# Fitting a nanobody to a mixed charged and nonpolar surface

A surface that mixes charged and greasy side chains poses a chemical problem: a binder must cover the nonpolar parts while compensating any charges it takes out of water. Our site, on a DUF4224 domain-containing protein from Burkholderiales, is such a surface, and our binder is a nanobody. Every verdict on binding here comes from evaluating predicted structures, and nothing is measured.

Target sequence: MNDYLSMHELAELIGCKANQRALMMKWLTAHRWRYVVDAHGQPKVARAYRDKKLGIANEIENKKHDETPNLKAFAHA

Starting nanobody: QVQLVETGGGLVQAGGSLRLSCATSGFTSGIVAKGWYRQAPGKERELVASIFTSGYTRYADSVKGRFTISRDNAKNTISLEMNSLKPDDTAVYYCNIIRREEGFKSNWGQGTQVTVSS

In silico complex, binder last:
């Protein structure tokens, strides 16, 4: 499934083994990454989200609000 | 420290081709992604192409079908093959790597100028 990172891709991101689900979730929570847990207990991180967090997407900063904290993220949760 | 050395930039006529290379050396542990960005005069730096350790690639829409990112892990290099170049591709091209440590901070090369004349 290309929408979510595979366990091996997630392991490469975090720097752990692909079978270390508990470590993965502890890491993701500690570093404030968004993830969900599937019915099998496996952490799922969206590929588009990973790309955005790494700065690989071509995002344009919101220049009209650059002087304020980004409180808009909380309003859209 | 990681070191990034870019080669292959230059002047080329529209419709032409160039191949950029980037060698990485030094402290390279924890690399999760490598890529090329560019910055044209008066514009912000933008992604051109990325390649992840898994082999997954990502391209800007403006270069899809014309540019190809590839890697040679034995030589610690990545390349950008640029075909069907347009004047709008004129920019300084930067090699980039992203390391897991310290919040996935980017490491940048010095940049190489690509100029596409009409």
């Amino acid at each position: 499934m290309n929408d979510y990172l595979s366990m091996h891709e997630l392991a490469e991101l975090i720097g752990c083994k692909a079978n270390q689900r508990a470590l993965m979730m502890k890491w993701l929570t500690a570093h404030r990454w968004r993830y969900v847990v599937d019915a099998h207990g496996q952490p799922k991180v969206a590929r588009a989200y990973r790309d955005k967090k790494l700065g690989i997407a071509n995002e344009i900063e919101n220049k009209k609000h650059d002087e304020t904290p980004n409180l808009k993220a909380f309003a859209h949760a | 420290q990681v070191q990034l050395v870019e080669t292959g930039g230059g002047l080329v006529q529209a419709g032409g081709s160039l191949r950029l290379s980037c060698a990485t050396s030094g402290f390279t542990s924890g690399i999760v992604a490598k890529g090329w960005y560019r910055q044209a005069p008066g514009k912000e730096r933008e992604l051109v192409a990325s390649i992840f350790t898994s082999g997954y690639t990502r391209y800007a829409d403006s270069v899809k079908g014309r540019f190809t990112i590839s890697r040679d892990n034995a030589k610690n290099t990545i390349s950008l093959e640029m075909n069907s170049l347009k004047p709008d591709d004129t920019a300084v091209y930067y090699c980039n790597i992203i390391r897991r440590e310290e919040g996935f901070k980017s490491n940048w090369g010095q940049g190489t100028q690509v100029t596409v004349s009409s």

Numbering runs sequentially along each chain, without an antibody scheme. Each candidate applies swaps to the binder that is the best design so far.

## CDR2 and the charged helices

The first candidate combines p.Ser54Ala, p.Tyr56Glu and p.Glu102Gly. Binder Ser54 hydrogen-bonds to target Glu9, Tyr56 lies against target Arg47, and Glu102 has no consistent partner. The modelled interface improves, and all three swaps are kept.

Glu56 forms salt bridges with target Arg47 and Arg50, despite sitting near target Glu9, while Ala54 rests on target Glu9 and Glu12. Charge pairing is a plausible reason, although this candidate cannot separate the swaps.

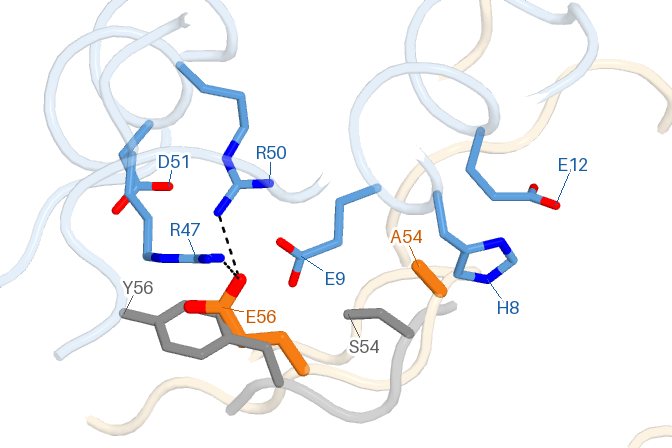
The swaps p.Tyr56Glu and p.Ser54Ala near target Glu9, Glu12, Arg47 and Arg50, with old side chains gray, new ones orange and target residues blue. Throughout, dashed lines are the polar contacts of just the one model drawn; only those that persist from model to model count as bonds in the text.

## The central patch and the CDR3 contacts

Next come p.Phe52Leu and p.Arg100Phe. Binder Phe52 covers target Arg50 and Ile56, while Arg100 hydrogen-bonds to the target backbone at Glu12 and Leu13 and lies along Ile14 and Gly15. The calculation strongly disfavors the pair. No reliable binding geometry emerges, so we can only infer a cause: phenylalanine cannot donate arginine's hydrogen bonds, and leucine lacks a broad ring.

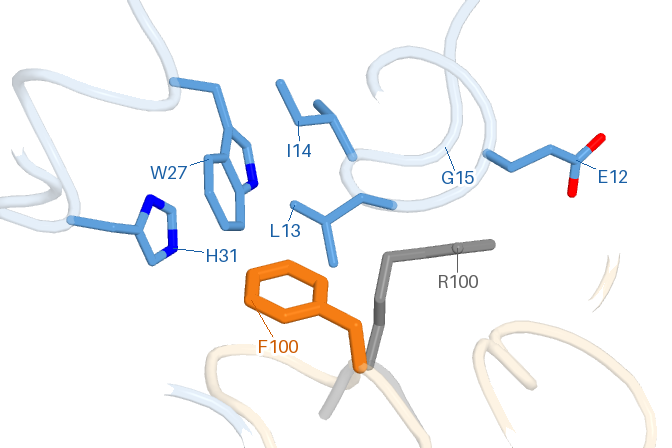
The swap p.Arg100Phe, overlaid on the earlier pose, beside target Glu12, Leu13, Ile14 and Gly15.

Consider p.Phe52Trp with p.Ile98Leu. Binder Phe52 meets target Arg50 and Ile56, and Ile98 meets target Leu54 and Ile56. This candidate comes out far behind in the prediction. Trp52 also reaches target Leu54, but Leu98 loses target Ile56 and binder Val32 leaves target Leu13. The patch may be sensitive to shape, with either swap responsible.

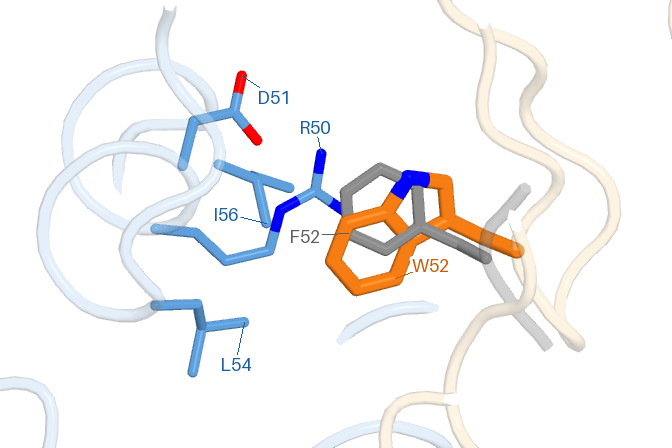
The swap p.Phe52Trp among target Arg50, Asp51, Leu54 and Ile56.

Another candidate joins p.Phe52Trp to p.Thr53Ser and p.Phe104Ile. Beside Phe52, binder Thr53 grazes target Glu12, while Phe104 nestles among target Leu13, Trp27, Trp33 and Leu54. The modelled interface deteriorates sharply, and the binder's placement becomes uncertain. Removing a ring from the tryptophan cluster may contribute, as may the bulk of Trp52.

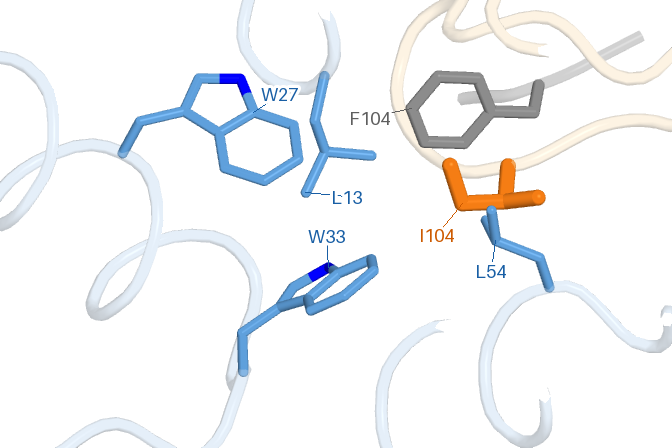
The swap p.Phe104Ile facing target Leu13, Trp27, Trp33 and Leu54.

Now p.Phe52Tyr alone adds a hydroxyl to the ring lying on target Arg50 and Ile56. It is predicted to be helpful and is carried forward.

Tyr52 keeps those contacts, reaches target Leu54, and hydrogen-bonds to target Arg50 and Asp51. Elsewhere, binder Tyr37 bonds to the backbone of target Gly55, and Ser50 meets target Ile56. Tyrosine probably suits this boundary because its ring covers nonpolar atoms while its hydroxyl serves the charged ones.

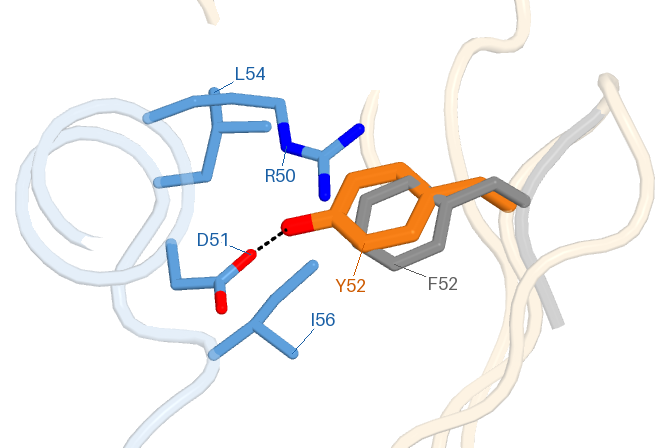
The swap p.Phe52Tyr among target Arg50, Asp51, Leu54 and Ile56.

## The salt bridges of CDR2

Take p.Glu56Arg, p.Arg58Phe and p.Ile98Thr together. Binder Glu56 pairs with target Arg47 and Arg50, Arg58 pairs with target Asp51, and Ile98 covers target Leu54 and Ile56. The set is predicted to be very harmful and yields no dependable pose. Likely costs include a positive charge facing arginines, an abandoned aspartate and a polar group on a greasy patch.

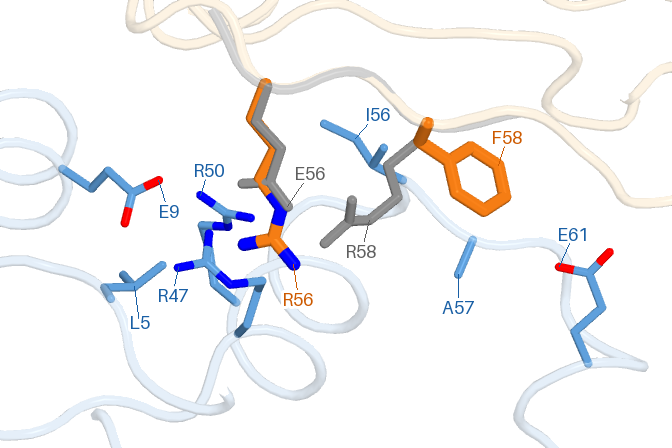
The swaps p.Arg58Phe and p.Glu56Arg, overlaid on the earlier pose, near target Glu9, Arg47, Arg50 and Ile56.

With p.Glu56Tyr, the starting residue replaces the glutamate that bridges target Arg47 and Arg50. The candidate falls far behind in the prediction. Tyr56 still touches target Arg47, but the salt bridges vanish and the binder shifts. Because this swap stands alone, it is good evidence that the negative charge matters.

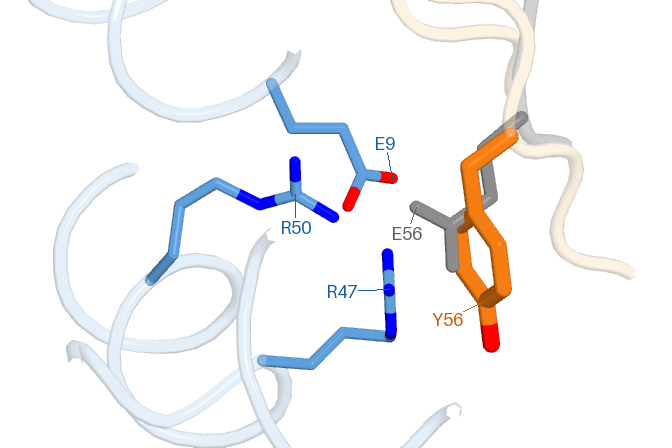
The swap p.Glu56Tyr beside target Glu9, Arg47 and Arg50.

## CDR3, the tryptophans and the target backbone

The next swaps are p.Ala33Val, p.Gly102Lys and p.Phe104Leu. Binder Ala33 brushes target Ile56, the Gly102 backbone hydrogen-bonds to target His31, and Phe104 occupies the tryptophan cluster. The calculation disfavors this candidate.

Leu104 retains both target tryptophans but loses target Leu13 and Leu54, and Lys102 only skims target His31. Val33 gains contact with target Ile56 as Ile98 loses it. Leucine may underfill the cluster, though all three swaps remain suspects.

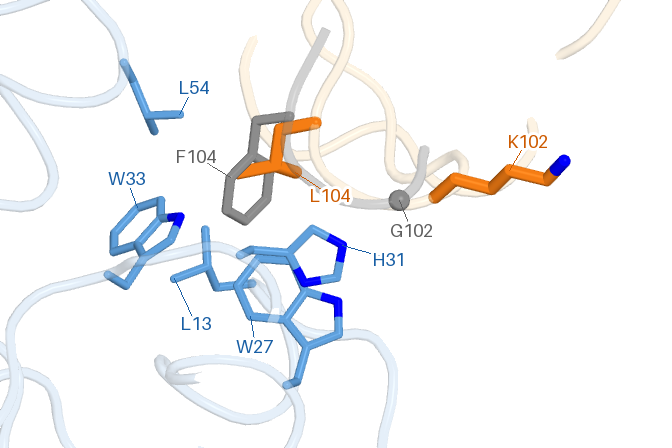
The swaps p.Phe104Leu and p.Gly102Lys near target Trp27, His31 and Trp33, with the old binder overlaid on the new pose.

On its own, p.Arg100Lys changes the residue that bonds to the backbone of target Glu12 and rests on target Ile14 and Gly15. The modelled interface deteriorates greatly, leaving no trustworthy pose. Positive charge is apparently insufficient here: arginine's reach and flat, hydrogen-bonding guanidinium group probably matter.

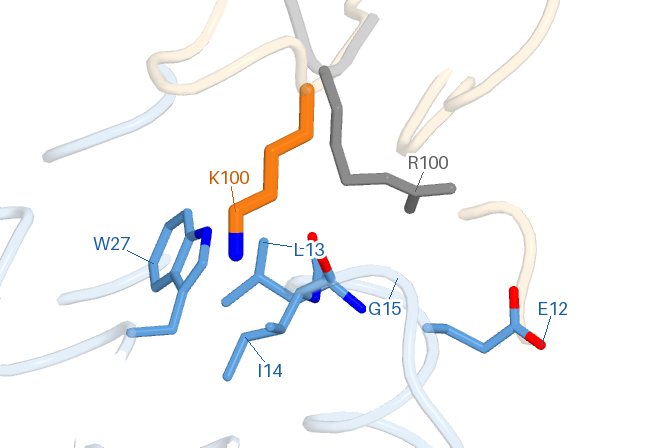
The swap p.Arg100Lys, overlaid on the earlier pose, beside target Glu12, Ile14 and Gly15.

## Around binder position 52

A further candidate carries p.Ser50Phe, p.Tyr52Glu and p.Gly102Arg. Binder Ser50 touches target Ile56, Tyr52 bonds to target Arg50 and Asp51, and Gly102 bonds to target His31. The trio is heavily disfavored by the calculation, which cannot place it reliably. Crowding at position 50, the missing ring at 52 or reduced flexibility at 102 could each contribute.

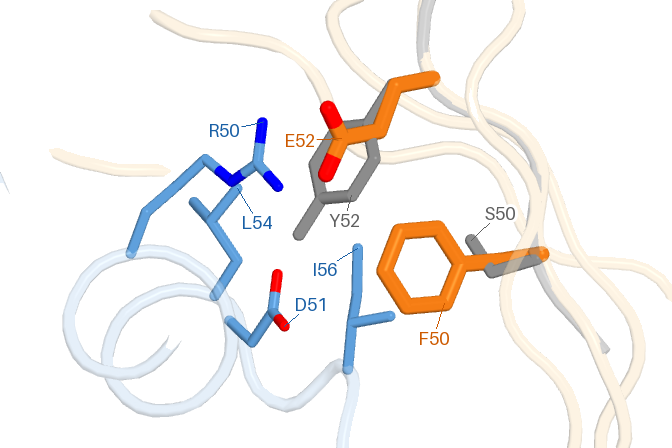
The swaps p.Tyr52Glu and p.Ser50Phe, overlaid on the earlier pose, near target Arg50, Asp51, Leu54 and Ile56.

Pairing p.Tyr52Glu with p.Arg100Gln alters both the ring over target Leu54 and Ile56 and the donor to the target Glu12 backbone. This is predicted to be severely harmful, and again no pose is dependable. Glutamate would plausibly sit badly beside target Asp51 and the nonpolar patch, while glutamine may be too short.

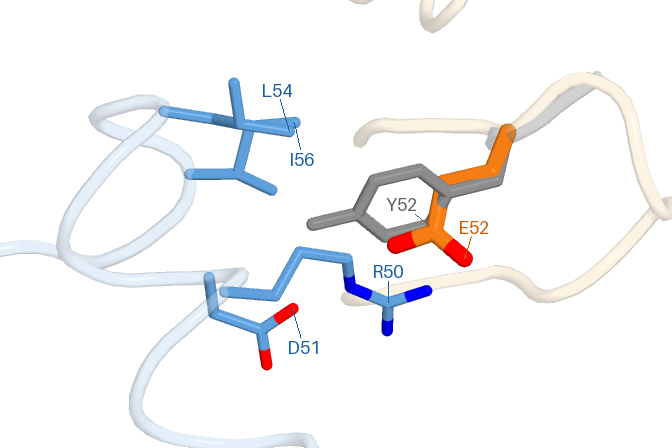
The swap p.Tyr52Glu, overlaid on the earlier pose, among target Arg50, Asp51, Leu54 and Ile56.

## The edge near target Glu12

Now consider p.Ala54His and p.Thr57Ile. Binder Ala54 only grazes target His8, Glu9 and Glu12, and Thr57 has no regular partner. The candidate comes out ahead in the prediction and becomes the best design so far.

His54 lies against target Glu12 and hydrogen-bonds to it, while Ile57 still lacks a partner. Binder Asp61 also gains contact with target Glu61. The histidine bond is the most visible explanation, but an indirect effect of Ile57 remains possible.

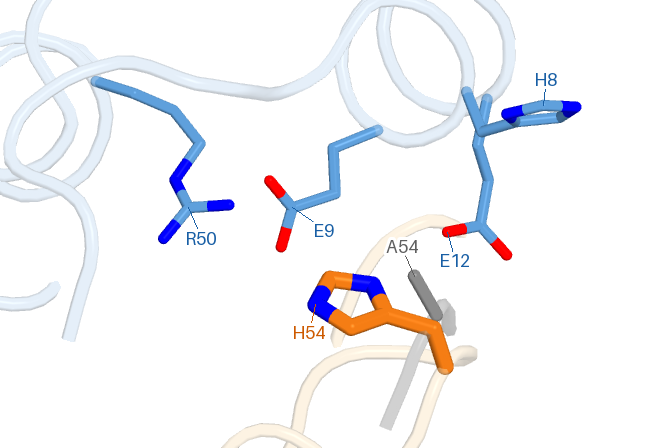
The swap p.Ala54His near target His8, Glu9, Glu12 and Arg50.

Next are p.Val32Pro, p.Ser50Thr and p.Gly102Ser. Binder Val32 lightly touches target Glu12 and Leu13, Ser50 meets target Ile56, and Gly102 bonds to target His31. The modelled interface deteriorates badly, with no reliable contacts to explain why. Introducing proline or replacing glycine might distort a loop, and threonine might crowd its neighbors.

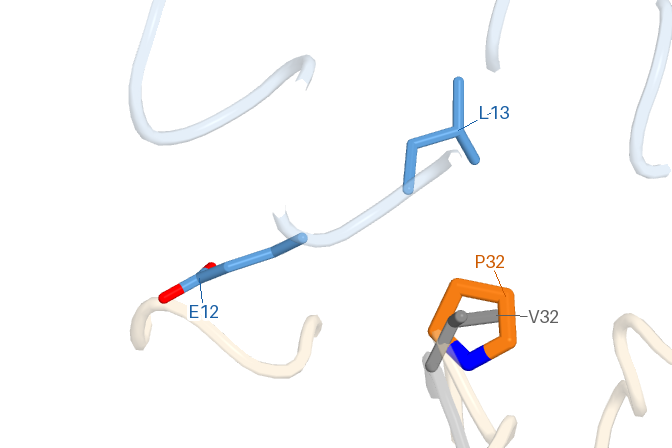
The swap p.Val32Pro beside target Glu12 and Leu13.

## The neighbors of target Asp51 and Ile56

One candidate combines p.Ala33Val and p.Arg58Lys. Binder Ala33 just reaches target Ile56, which Arg58 also touches while pairing with target Asp51. The prediction puts it far behind. Lys58 keeps the salt bridge and Val33 presses on target Ile56, but the binder moves, and its positions 50, 52 and 58 all lose that isoleucine. Valine may be displacing its neighbors.

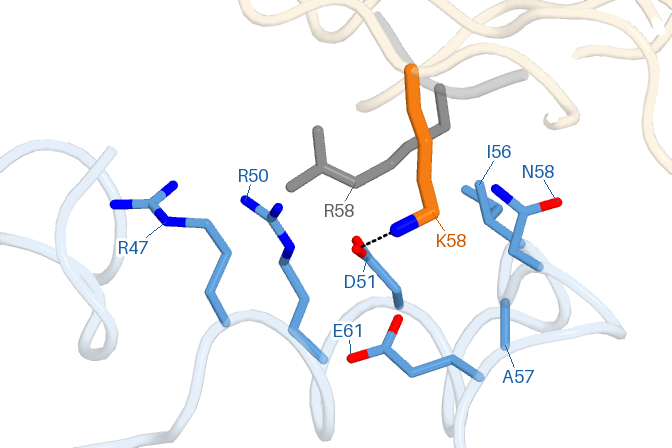
The swap p.Arg58Lys near target Arg47, Arg50, Asp51 and Ile56.

Here p.Ala33Val accompanies p.His54Ala, changing a light contact with target Ile56 and a hydrogen bond to target Glu12. The pair is predicted to be harmful. Ala54 touches target Glu9 and Glu12 without that bond, and Val33 merely skims target Leu54. Binder Tyr37 and Leu47 lose their contacts with the target loop spanning Gly55 to Asn58. Either swap could be responsible.

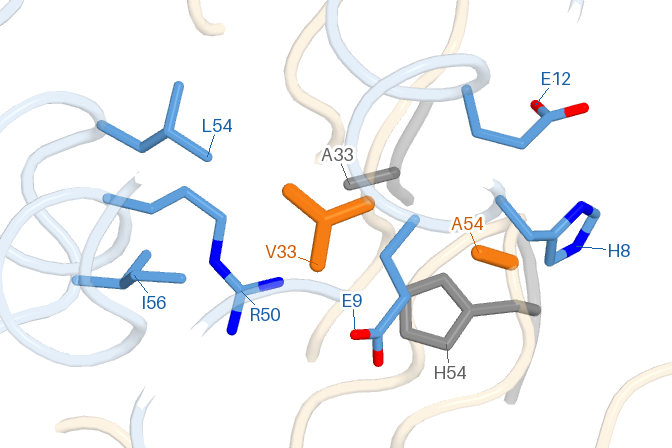
The swaps p.His54Ala and p.Ala33Val near target Glu9, Glu12, Leu54 and Ile56.

The single swap p.Tyr52Phe removes the hydroxyl that bonds to target Arg50 and Asp51. It is disfavored by the calculation. Phe52 still covers target Arg50 and Ile56 but gives up the hydrogen bonds and target Leu54, supporting our earlier reading of the hydroxyl.

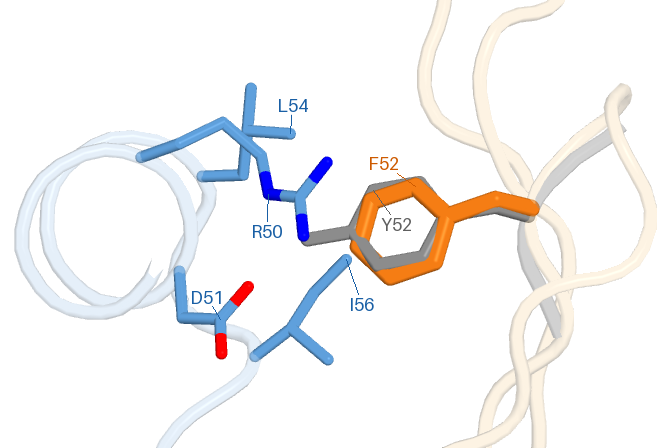
The swap p.Tyr52Phe among target Arg50, Asp51, Leu54 and Ile56.

Taken alone, p.Arg58Lys changes the residue that pairs with target Asp51 and touches target Ile56. It is predicted to be harmless but brings no clear gain, so arginine stays. Lys58 preserves both contacts, suggesting that either cation serves. The large setback with p.Ala33Val plus p.Arg58Lys therefore points to valine, at least when lysine is present.

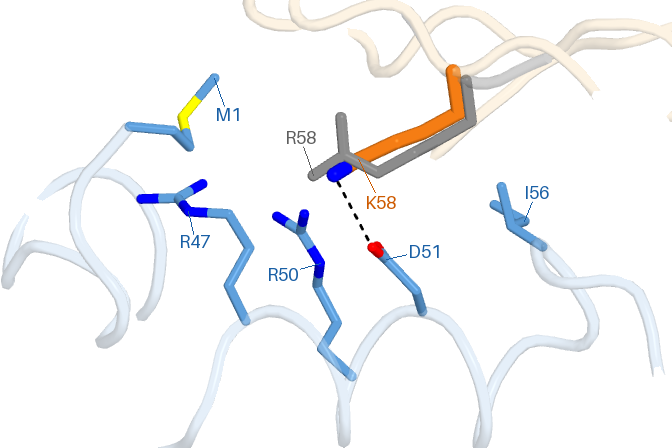
The swap p.Arg58Lys beside target Arg47, Arg50, Asp51 and Ile56.

## The whole interface

The best design overall is the candidate that introduces His54 and Ile57. Relative to the start, it carries p.Phe52Tyr, p.Ser54His, p.Tyr56Glu, p.Thr57Ile and p.Glu102Gly. It comes out far ahead of the starting nanobody in the prediction, with a confidently modelled interface.

Final sequence: QVQLVETGGGLVQAGGSLRLSCATSGFTSGIVAKGWYRQAPGKERELVASIYTHGEIRYADSVKGRFTISRDNAKNTISLEMNSLKPDDTAVYYCNIIRREGGFKSNWGQGTQVTVSS

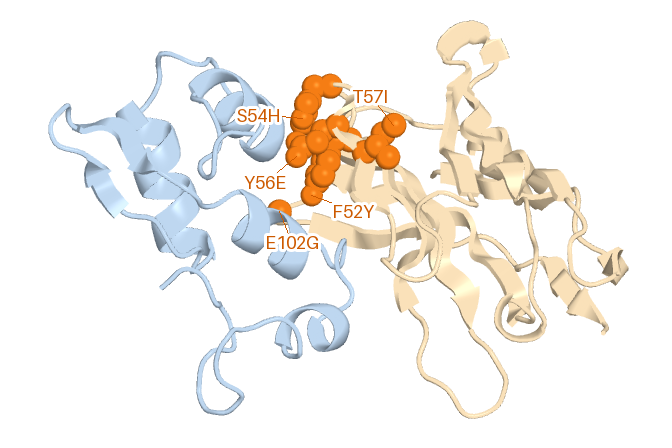
The whole final complex, with the target pale blue, the binder pale orange and side chains that differ from the start as orange spheres.

The predictions most clearly favor three binder residues: Tyr52, whose ring and hydroxyl match the boundary between nonpolar and charged surface; Glu56, opposite target Arg47 and Arg50; and Arg100, against the target backbone. Binder position 58 accepts arginine or lysine opposite target Asp51.

With less certainty, because the evidence comes from combined swaps, they favor Phe104 in the tryptophan cluster, Ile98 on target Leu54 and Ile56, a hydrogen-bonding histidine at 54, glycine at 102, and small residues at 33 and 50. They disfavor losing the negative charge at 56 or substituting lysine at 100, and they suggest avoiding aliphatic replacements for the rings at 52 and 104 and extra bulk around target Ile56.